A binder at this site on the FAD assembly factor SdhE from Anaplasmataceae faced a problem of mixed chemistry. The largely helical surface set isoleucine, valine and leucine side chains among glutamates, arginine and lysine, so covering its nonpolar patches risked stripping water from charged groups.

The target sequence was: MNELLVKRKKLLYRSLHRGCKEMDIILGNFASHYIHLLSSEDIDKYETIVSTNDHQLYKYIIGQDPIPQYLDNSIMKNIISFNESLVRSKLLA

The starting binder, a nanobody, was: QLQLVESGGGLVQAGGSMRLSCAASRNIFPYVFGWHRQAPGKQRELVAKIGSRTIEYADSVKGRFTISRDNTKNTVYLQMNSLKVEDTAVYYCAAASLDGDEPYWGQGTQVTVSS

The two are predicted to dock like this:
Amino acid sequence: MNELLVKRKKLLYRSLHRGCKEMDIILGNFASHYIHLLSSEDIDKYETIVSTNDHQLYKYIIGQDPIPQYLDNSIMKNIISFNESLVRSKLLA
Amino acid sequence: QLQLVESGGGLVQAGGSMRLSCAASRNIFPYVFGWHRQAPGKQRELVAKIGSRTIEYADSVKGRFTISRDNTKNTVYLQMNSLKVEDTAVYYCAAASLDGDEPYWGQGTQVTVSS
């Protein structure tokens, strides 16, 4: 069994089953588009992010709280950009 | 829920400057804001938008307009420089969030640029 493949599937499931609506939307959509494109190194970064409490993680993503150093990585930057693109599209309607 | 009140509009001569403000009734961190404008007989167009970390402008105003936000005052600004007669319009502030279906809109403020 490919351990990386199993890890990707578990992270996709965890991303789709969050404790609040905003985190379901953000992480669920991000993982659905990108989980199979992430390197093993990026998967480790994503796992750390996914393992963070939803309440606090949301505040980091929207810029209400500063991002702690252990989450301040390229995957976190990508998630933040992804969230803003999702919200931005609503202004064009 | 979220209320937006625009201010700062009025009459200005071409080449002049004007600053619009959009005061929000609560914490603006979850929202992306846009300034839109609608000239008589024309469709409403997005002029500038600002998120917590991103800013975008329409080509027609790039280099002349600057959007900014003050999170402590829950206010978004549009600084308009080098104004042209074709900038004449009603300017609207809008805000959208991830989980909202429709944007919130302000009432609009008239900007008139005379030649």

Nothing was measured; all structures and effects on binding were computed predictions. Residues were numbered sequentially along each chain, not by antibody convention. Each trial mutated the binder and compared it with the baseline, the best design up to that point, and only improvements were carried forward.

The binder was first altered by Thr54 to Pro in CDR2, and its predicted grip stayed about as it was. Threonine had hydrogen-bonded to the target's Glu84, whereas proline only rested against it. A new salt bridge from binder Lys49 to that glutamate may have compensated.

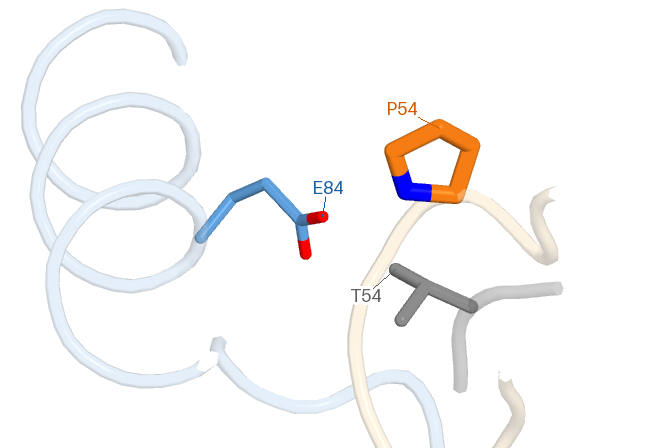
Thr54 to Pro beside target Glu84, with the old binder laid onto the new pose, the old side chain gray, the new one orange and target residues blue. The close-ups each come from a single predicted structure, whose polar contacts are dashed; the description keeps to bonds found in a majority of the models.

The Ser97 to Thr variant, in CDR3, performed worse than the baseline in the model. Serine had bonded through its backbone to the target's Lys90, but the variant could not be placed reliably. Branching so near the main chain may have disturbed the loop.

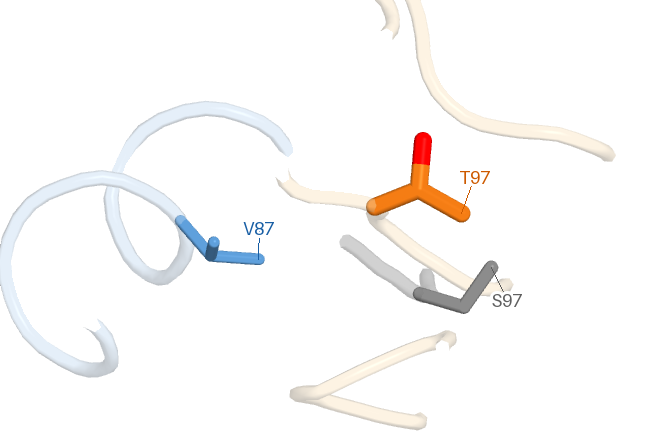
Ser97 to Thr, with target Val87.

One would expect the Ser97 to Asn variant to bind about as tightly as the baseline. Asparagine, polar and unbranched at its beta carbon, preserved the backbone hydrogen bond to the target's Lys90, suggesting that the serine hydroxyl was dispensable.

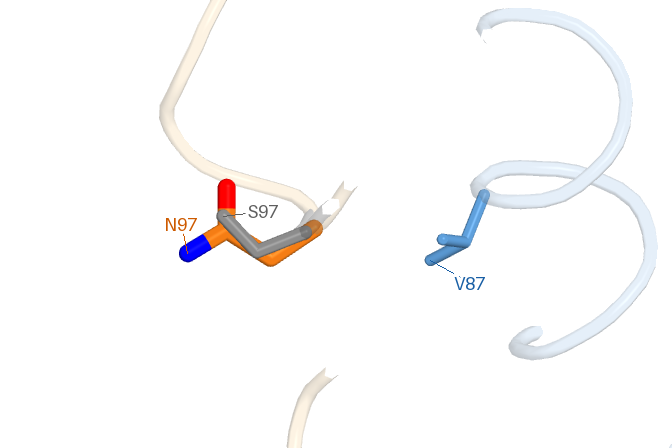
Ser97 to Asn, with target Val87.

Following Arg53 to Lys and Glu56 to Arg in CDR2, predicted binding was reduced. Arg53 had touched the target's Ile80 and hydrogen-bonded to its Ile61 and Glu84, while Glu56 had formed a salt bridge with its Arg88. No dependable arrangement emerged afterwards. Charge reversal opposite Arg88 was a plausible cause, although the mutations were not separated.

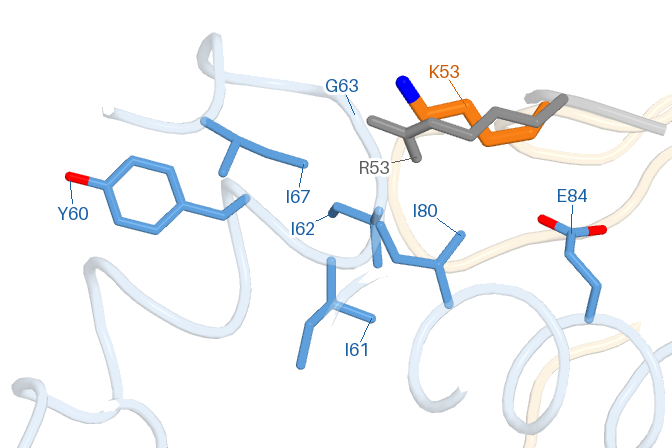
Arg53 to Lys, with target residues including Ile61, Ile80 and Glu84.

According to the model, Ser97 to Phe likely diminished binding greatly. The backbone bond to the target's Lys90 could no longer be assessed because the complex was uncertain; a large aromatic ring perhaps did not fit this part of CDR3.

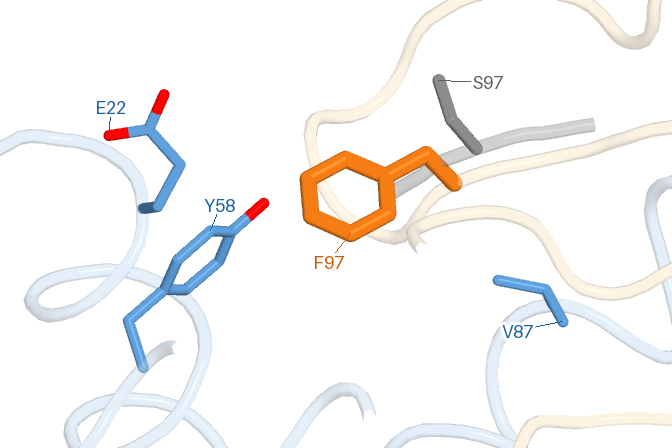
Ser97 to Phe, with target Glu22, Tyr58 and Val87.

Changing Glu56 to Gln left the binder's computed grip much the same. The salt bridge to the target's Arg88 gave way to a glancing contact, while binder Lys49 and Ser52 gained hydrogen bonds to the target backbone. Either the ion pair contributed little or these bonds offset its loss.

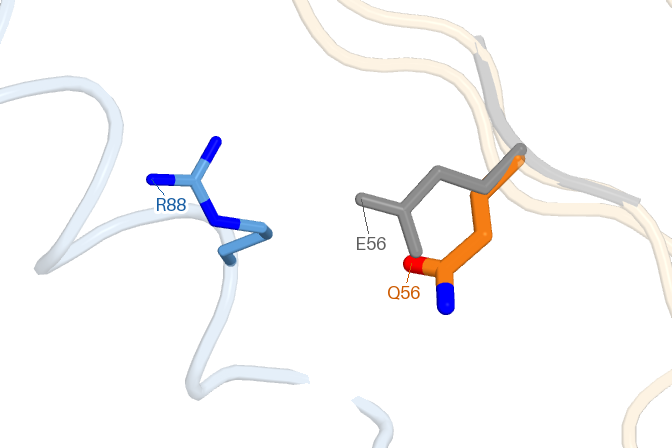
Glu56 to Gln beside target Arg88, with the old binder laid onto the new pose.

The Gly34 to Pro variant, in CDR1, was predicted to outperform the baseline, and replaced it. Glycine had scarcely reached the target's Leu91, whereas the proline ring packed against it, displacing contacts made by binder Val32, His36 and Lys49. Nonpolar cover for the leucine, perhaps with a stiffer backbone, probably explained the gain.

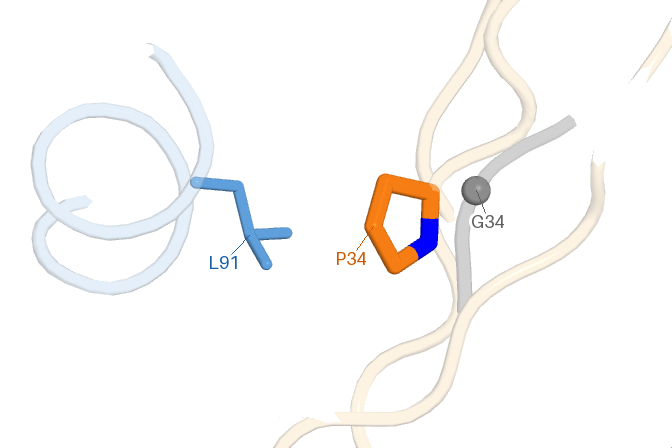
Gly34 to Pro, with target Leu91.

The Thr54 to Met variant would be expected to bind more weakly than this new baseline. Threonine now lay against the target's Ser81 and bonded to its Glu84 through both backbone and hydroxyl. Methionine gave no trustworthy binding mode, and may have been too long for the space.

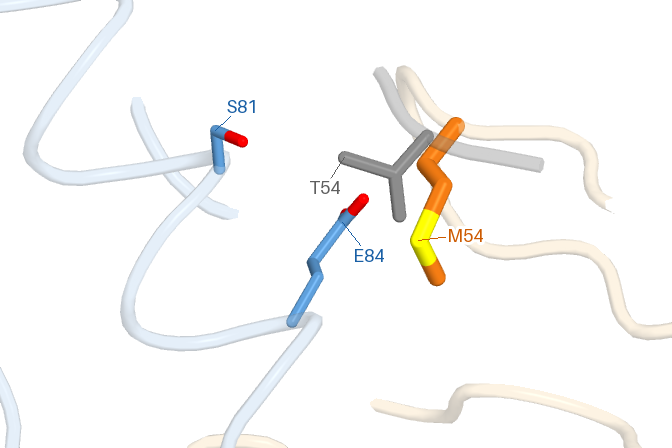
Thr54 to Met, with target Ser81 and Glu84.

Following Pro30 to Thr in CDR1, modelled binding was sharply reduced. Proline had leaned on the target's Ile62, but the variant's placement was unresolved. A branched, polar side chain possibly sat poorly against this hydrophobic residue.

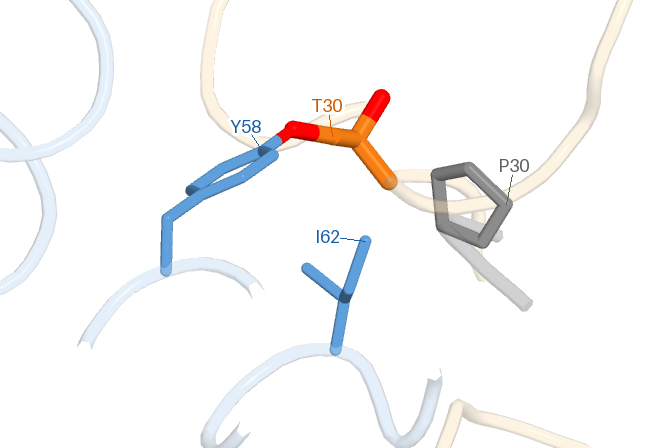
Pro30 to Thr, with target Tyr58 and Ile62.

From what the model indicated, Pro30 to Gly likely enhanced binding, and it was retained. Contact with the target's Ile62 dwindled, so added packing could not explain the result. Glycine may instead have relieved crowding or allowed a more suitable loop conformation.

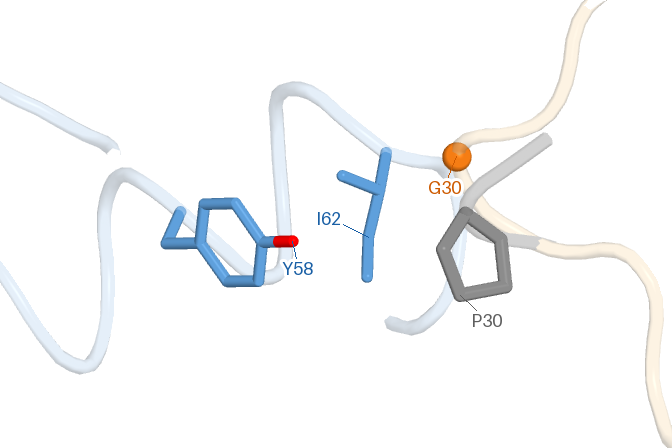
Pro30 to Gly, with target Tyr58 and Ile62.

The binder was altered by Ser97 to Tyr and Leu98 to Phe in CDR3, and its predicted grip loosened markedly. Ser97 by then had no stable partner, and tyrosine merely brushed the target's Tyr58 and Val87. Phenylalanine kept leucine's contacts with target Ile26, Asn83 and Glu84 and added Ile61, but binder Lys49 lost its bond to the Glu84 backbone. The earlier aromatic substitution at 97 cast suspicion on tyrosine without isolating it.

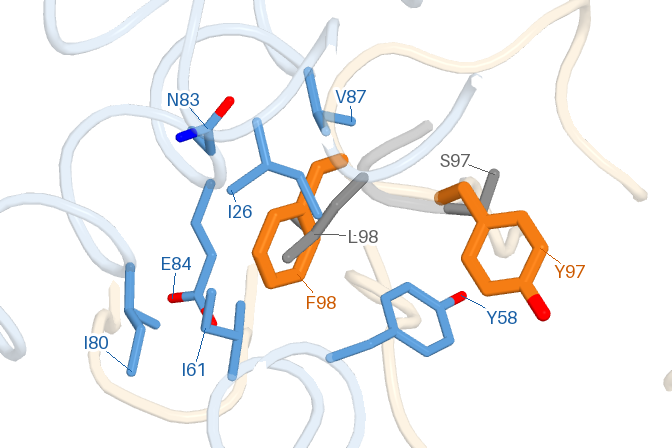
Ser97 to Tyr and Leu98 to Phe, with target residues including Ile26, Tyr58, Ile61 and Val87.

In the calculations, the Gly51 to Ser variant performed far worse than the baseline. This CDR2 glycine had only grazed the target's Glu84, and serine yielded no convincing complex. Even a small side chain may have distorted the adjoining residues that held the glutamate.

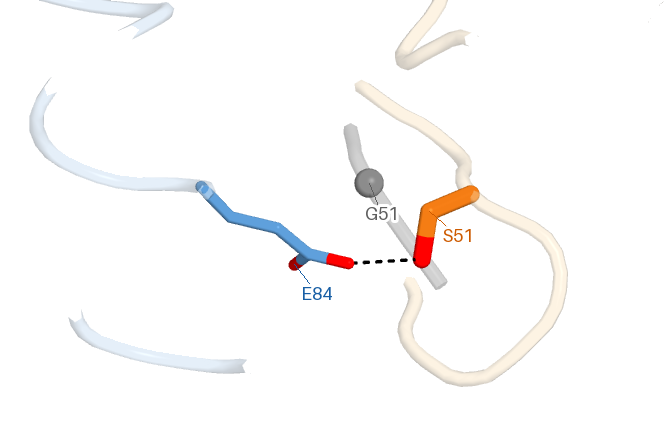
Gly51 to Ser, with target Glu84.

One would expect the Asp99 to Thr variant, in CDR3, to bind more tightly, and it became the baseline. Aspartate had held a negative charge close to the target's Glu22. Threonine still touched that residue and also reached target Ile26, so it probably both removed repulsion and supplied useful nonpolar surface.

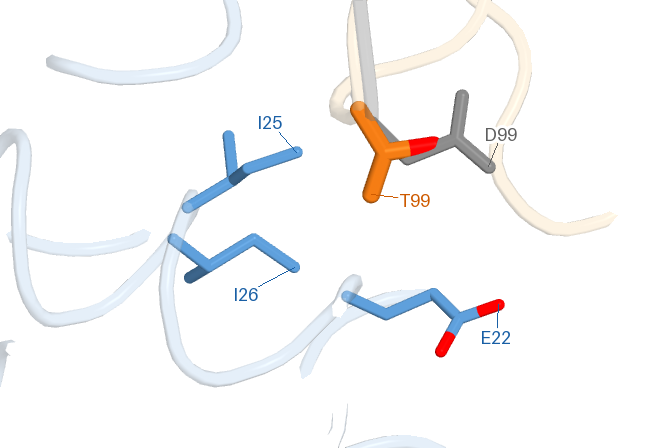
Asp99 to Thr, with target Glu22, Ile25 and Ile26.

Following Val32 to Leu in CDR1, computed binding fell steeply. Valine had fitted against the target's Glu84 and Val87; leucine met Val87 and Arg88 instead, and binder Thr99 lost touch with target Ile26. The longer side chain may have pushed the surfaces out of register.

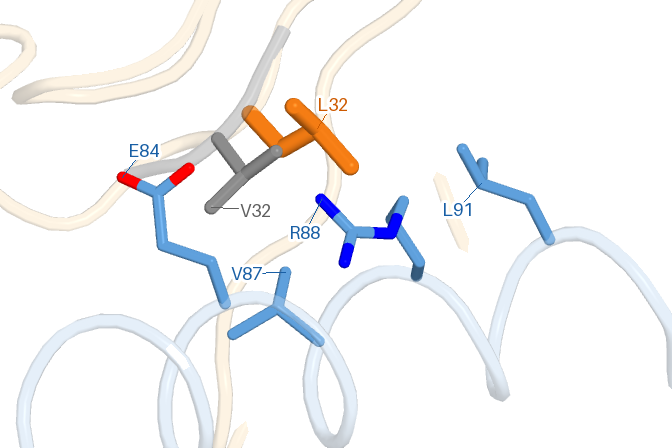
Val32 to Leu, with target Glu84, Val87, Arg88 and Leu91.

The model suggested that Ala96 to Val with Gly100 to Ser likely enhanced binding, and both CDR3 mutations were kept. Where the old residues had made only marginal contact, valine packed against the target's Val87 and Leu91, and the serine backbone hydrogen-bonded to its Lys90. Binder Thr99 also reached target Ile25. Either mutation, or both, could have supplied the benefit.

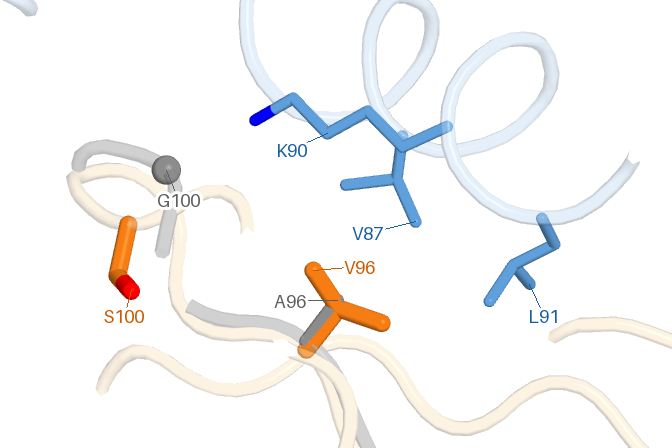
Ala96 to Val and Gly100 to Ser, with target Val87, Lys90 and Leu91.

The binder was then altered by Arg53 to Gly, which left its modelled grip essentially unchanged. Packing against the target's Ile80 disappeared, but the backbone bond to its Glu84 survived, implying that the main chain mattered most here.

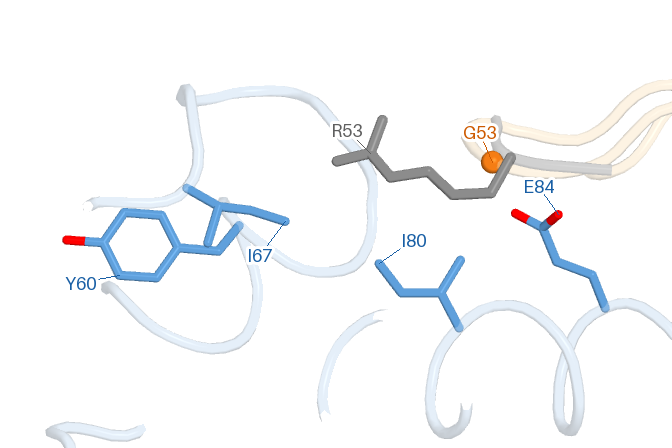
Arg53 to Gly, with target Tyr60, Ile67, Ile80 and Glu84.

The Glu56 to Met variant was predicted to perform on par with the baseline. Methionine gave up the salt bridge and hardly met the target's Arg88, while binder Thr54 gained packing against target Glu84. As with glutamine, a neutral residue appeared sufficient.

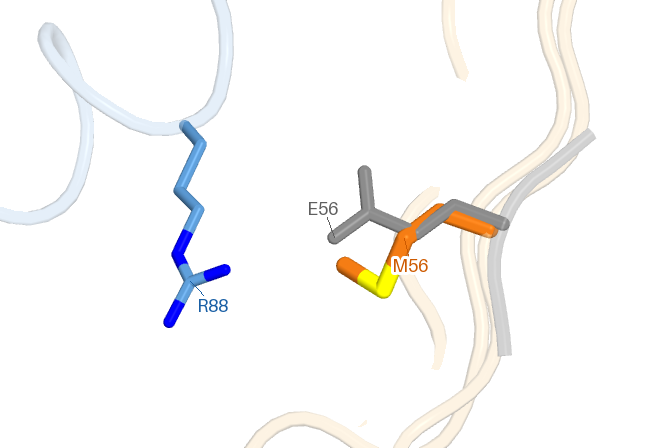
Glu56 to Met, with target Arg88.

Weaker binding than the baseline would be expected of the Thr54 to Ala variant. Alanine lost the packing against the target's Ser81 and the hydrogen bonds to its Glu84, and binder Glu56 no longer paired with target Arg88. Since proline had been tolerated in an earlier background, the loss of close contact may have mattered as well as the missing hydroxyl.

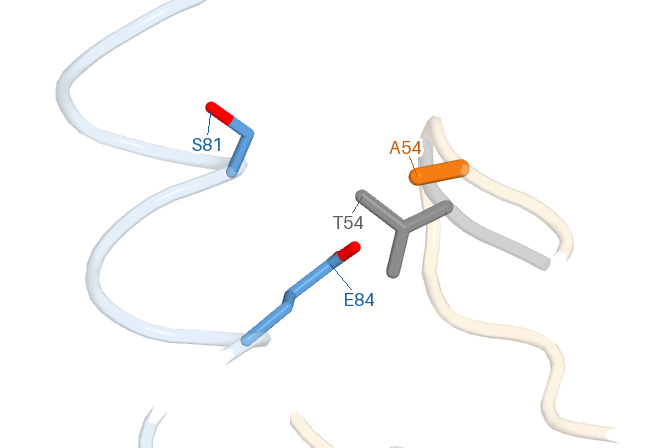
Thr54 to Ala, with target Ser81 and Glu84.

Following Phe29 to Ile and Gly30 to Asn in CDR1, predicted binding was greatly reduced. Isoleucine kept the ring's contacts with the target's Ile62 and Gln64 but lost Gly63, while asparagine pressed against Ile62 and CDR2 gained bonds to the nearby target backbone. These contacts did not account for so large a decline, and neither mutation was tested alone.

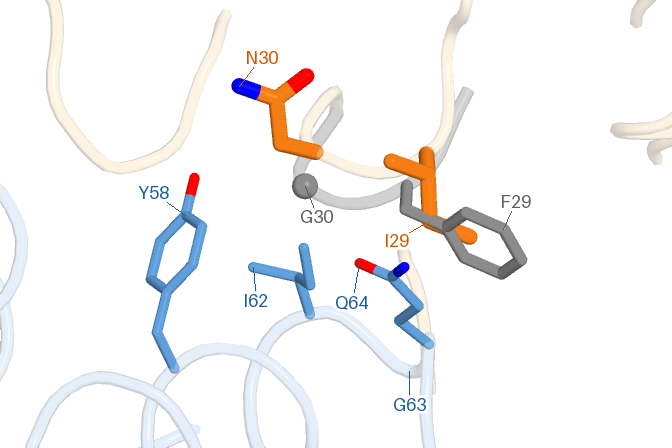
Phe29 to Ile and Gly30 to Asn, with target Tyr58, Ile62, Gly63 and Gln64.

The best design of the series carried Pro30 to Gly, Gly34 to Pro, Ala96 to Val, Asp99 to Thr and Gly100 to Ser. It was predicted to bind far better than the starting nanobody, although its interface was modelled with only moderate confidence.

Its sequence was: QLQLVESGGGLVQAGGSMRLSCAASRNIFGYVFPWHRQAPGKQRELVAKIGSRTIEYADSVKGRFTISRDNTKNTVYLQMNSLKVEDTAVYYCAAVSLTSDEPYWGQGTQVTVSS

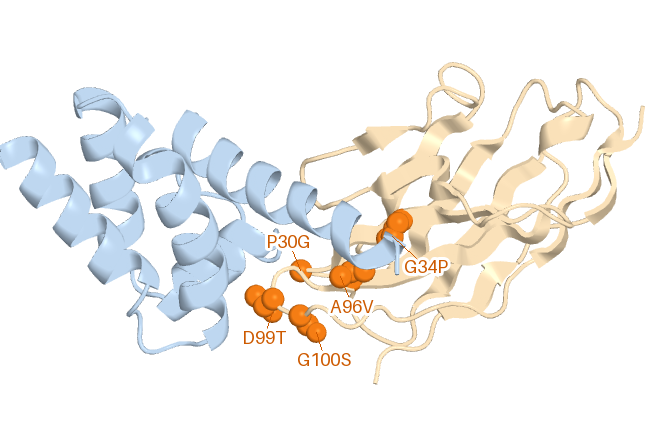
The whole final complex, with the target pale blue, the binder pale orange and side chains differing from the start as orange spheres.

Overall, the predictions favored a binder that held the target's Glu84 with hydrogen bonds from CDR2 residues 52 to 54 and covered its Val87 and Leu91 with compact nonpolar side chains, here Val32, Pro34 and Val96. In CDR3 they favored neutral threonine at 99, facing target Glu22, Ile25 and Ile26, and, together with Val96, a Ser100 whose backbone met target Lys90. Glycine was preferred at binder positions 30 and 51, and a modestly sized residue such as threonine at 54, whereas the Arg53 side chain and the Glu56 charge each appeared optional. The predictions argued against a negative charge at 99, beta-branched or aromatic residues at 97, a longer side chain at 32, and either shrinking or lengthening residue 54.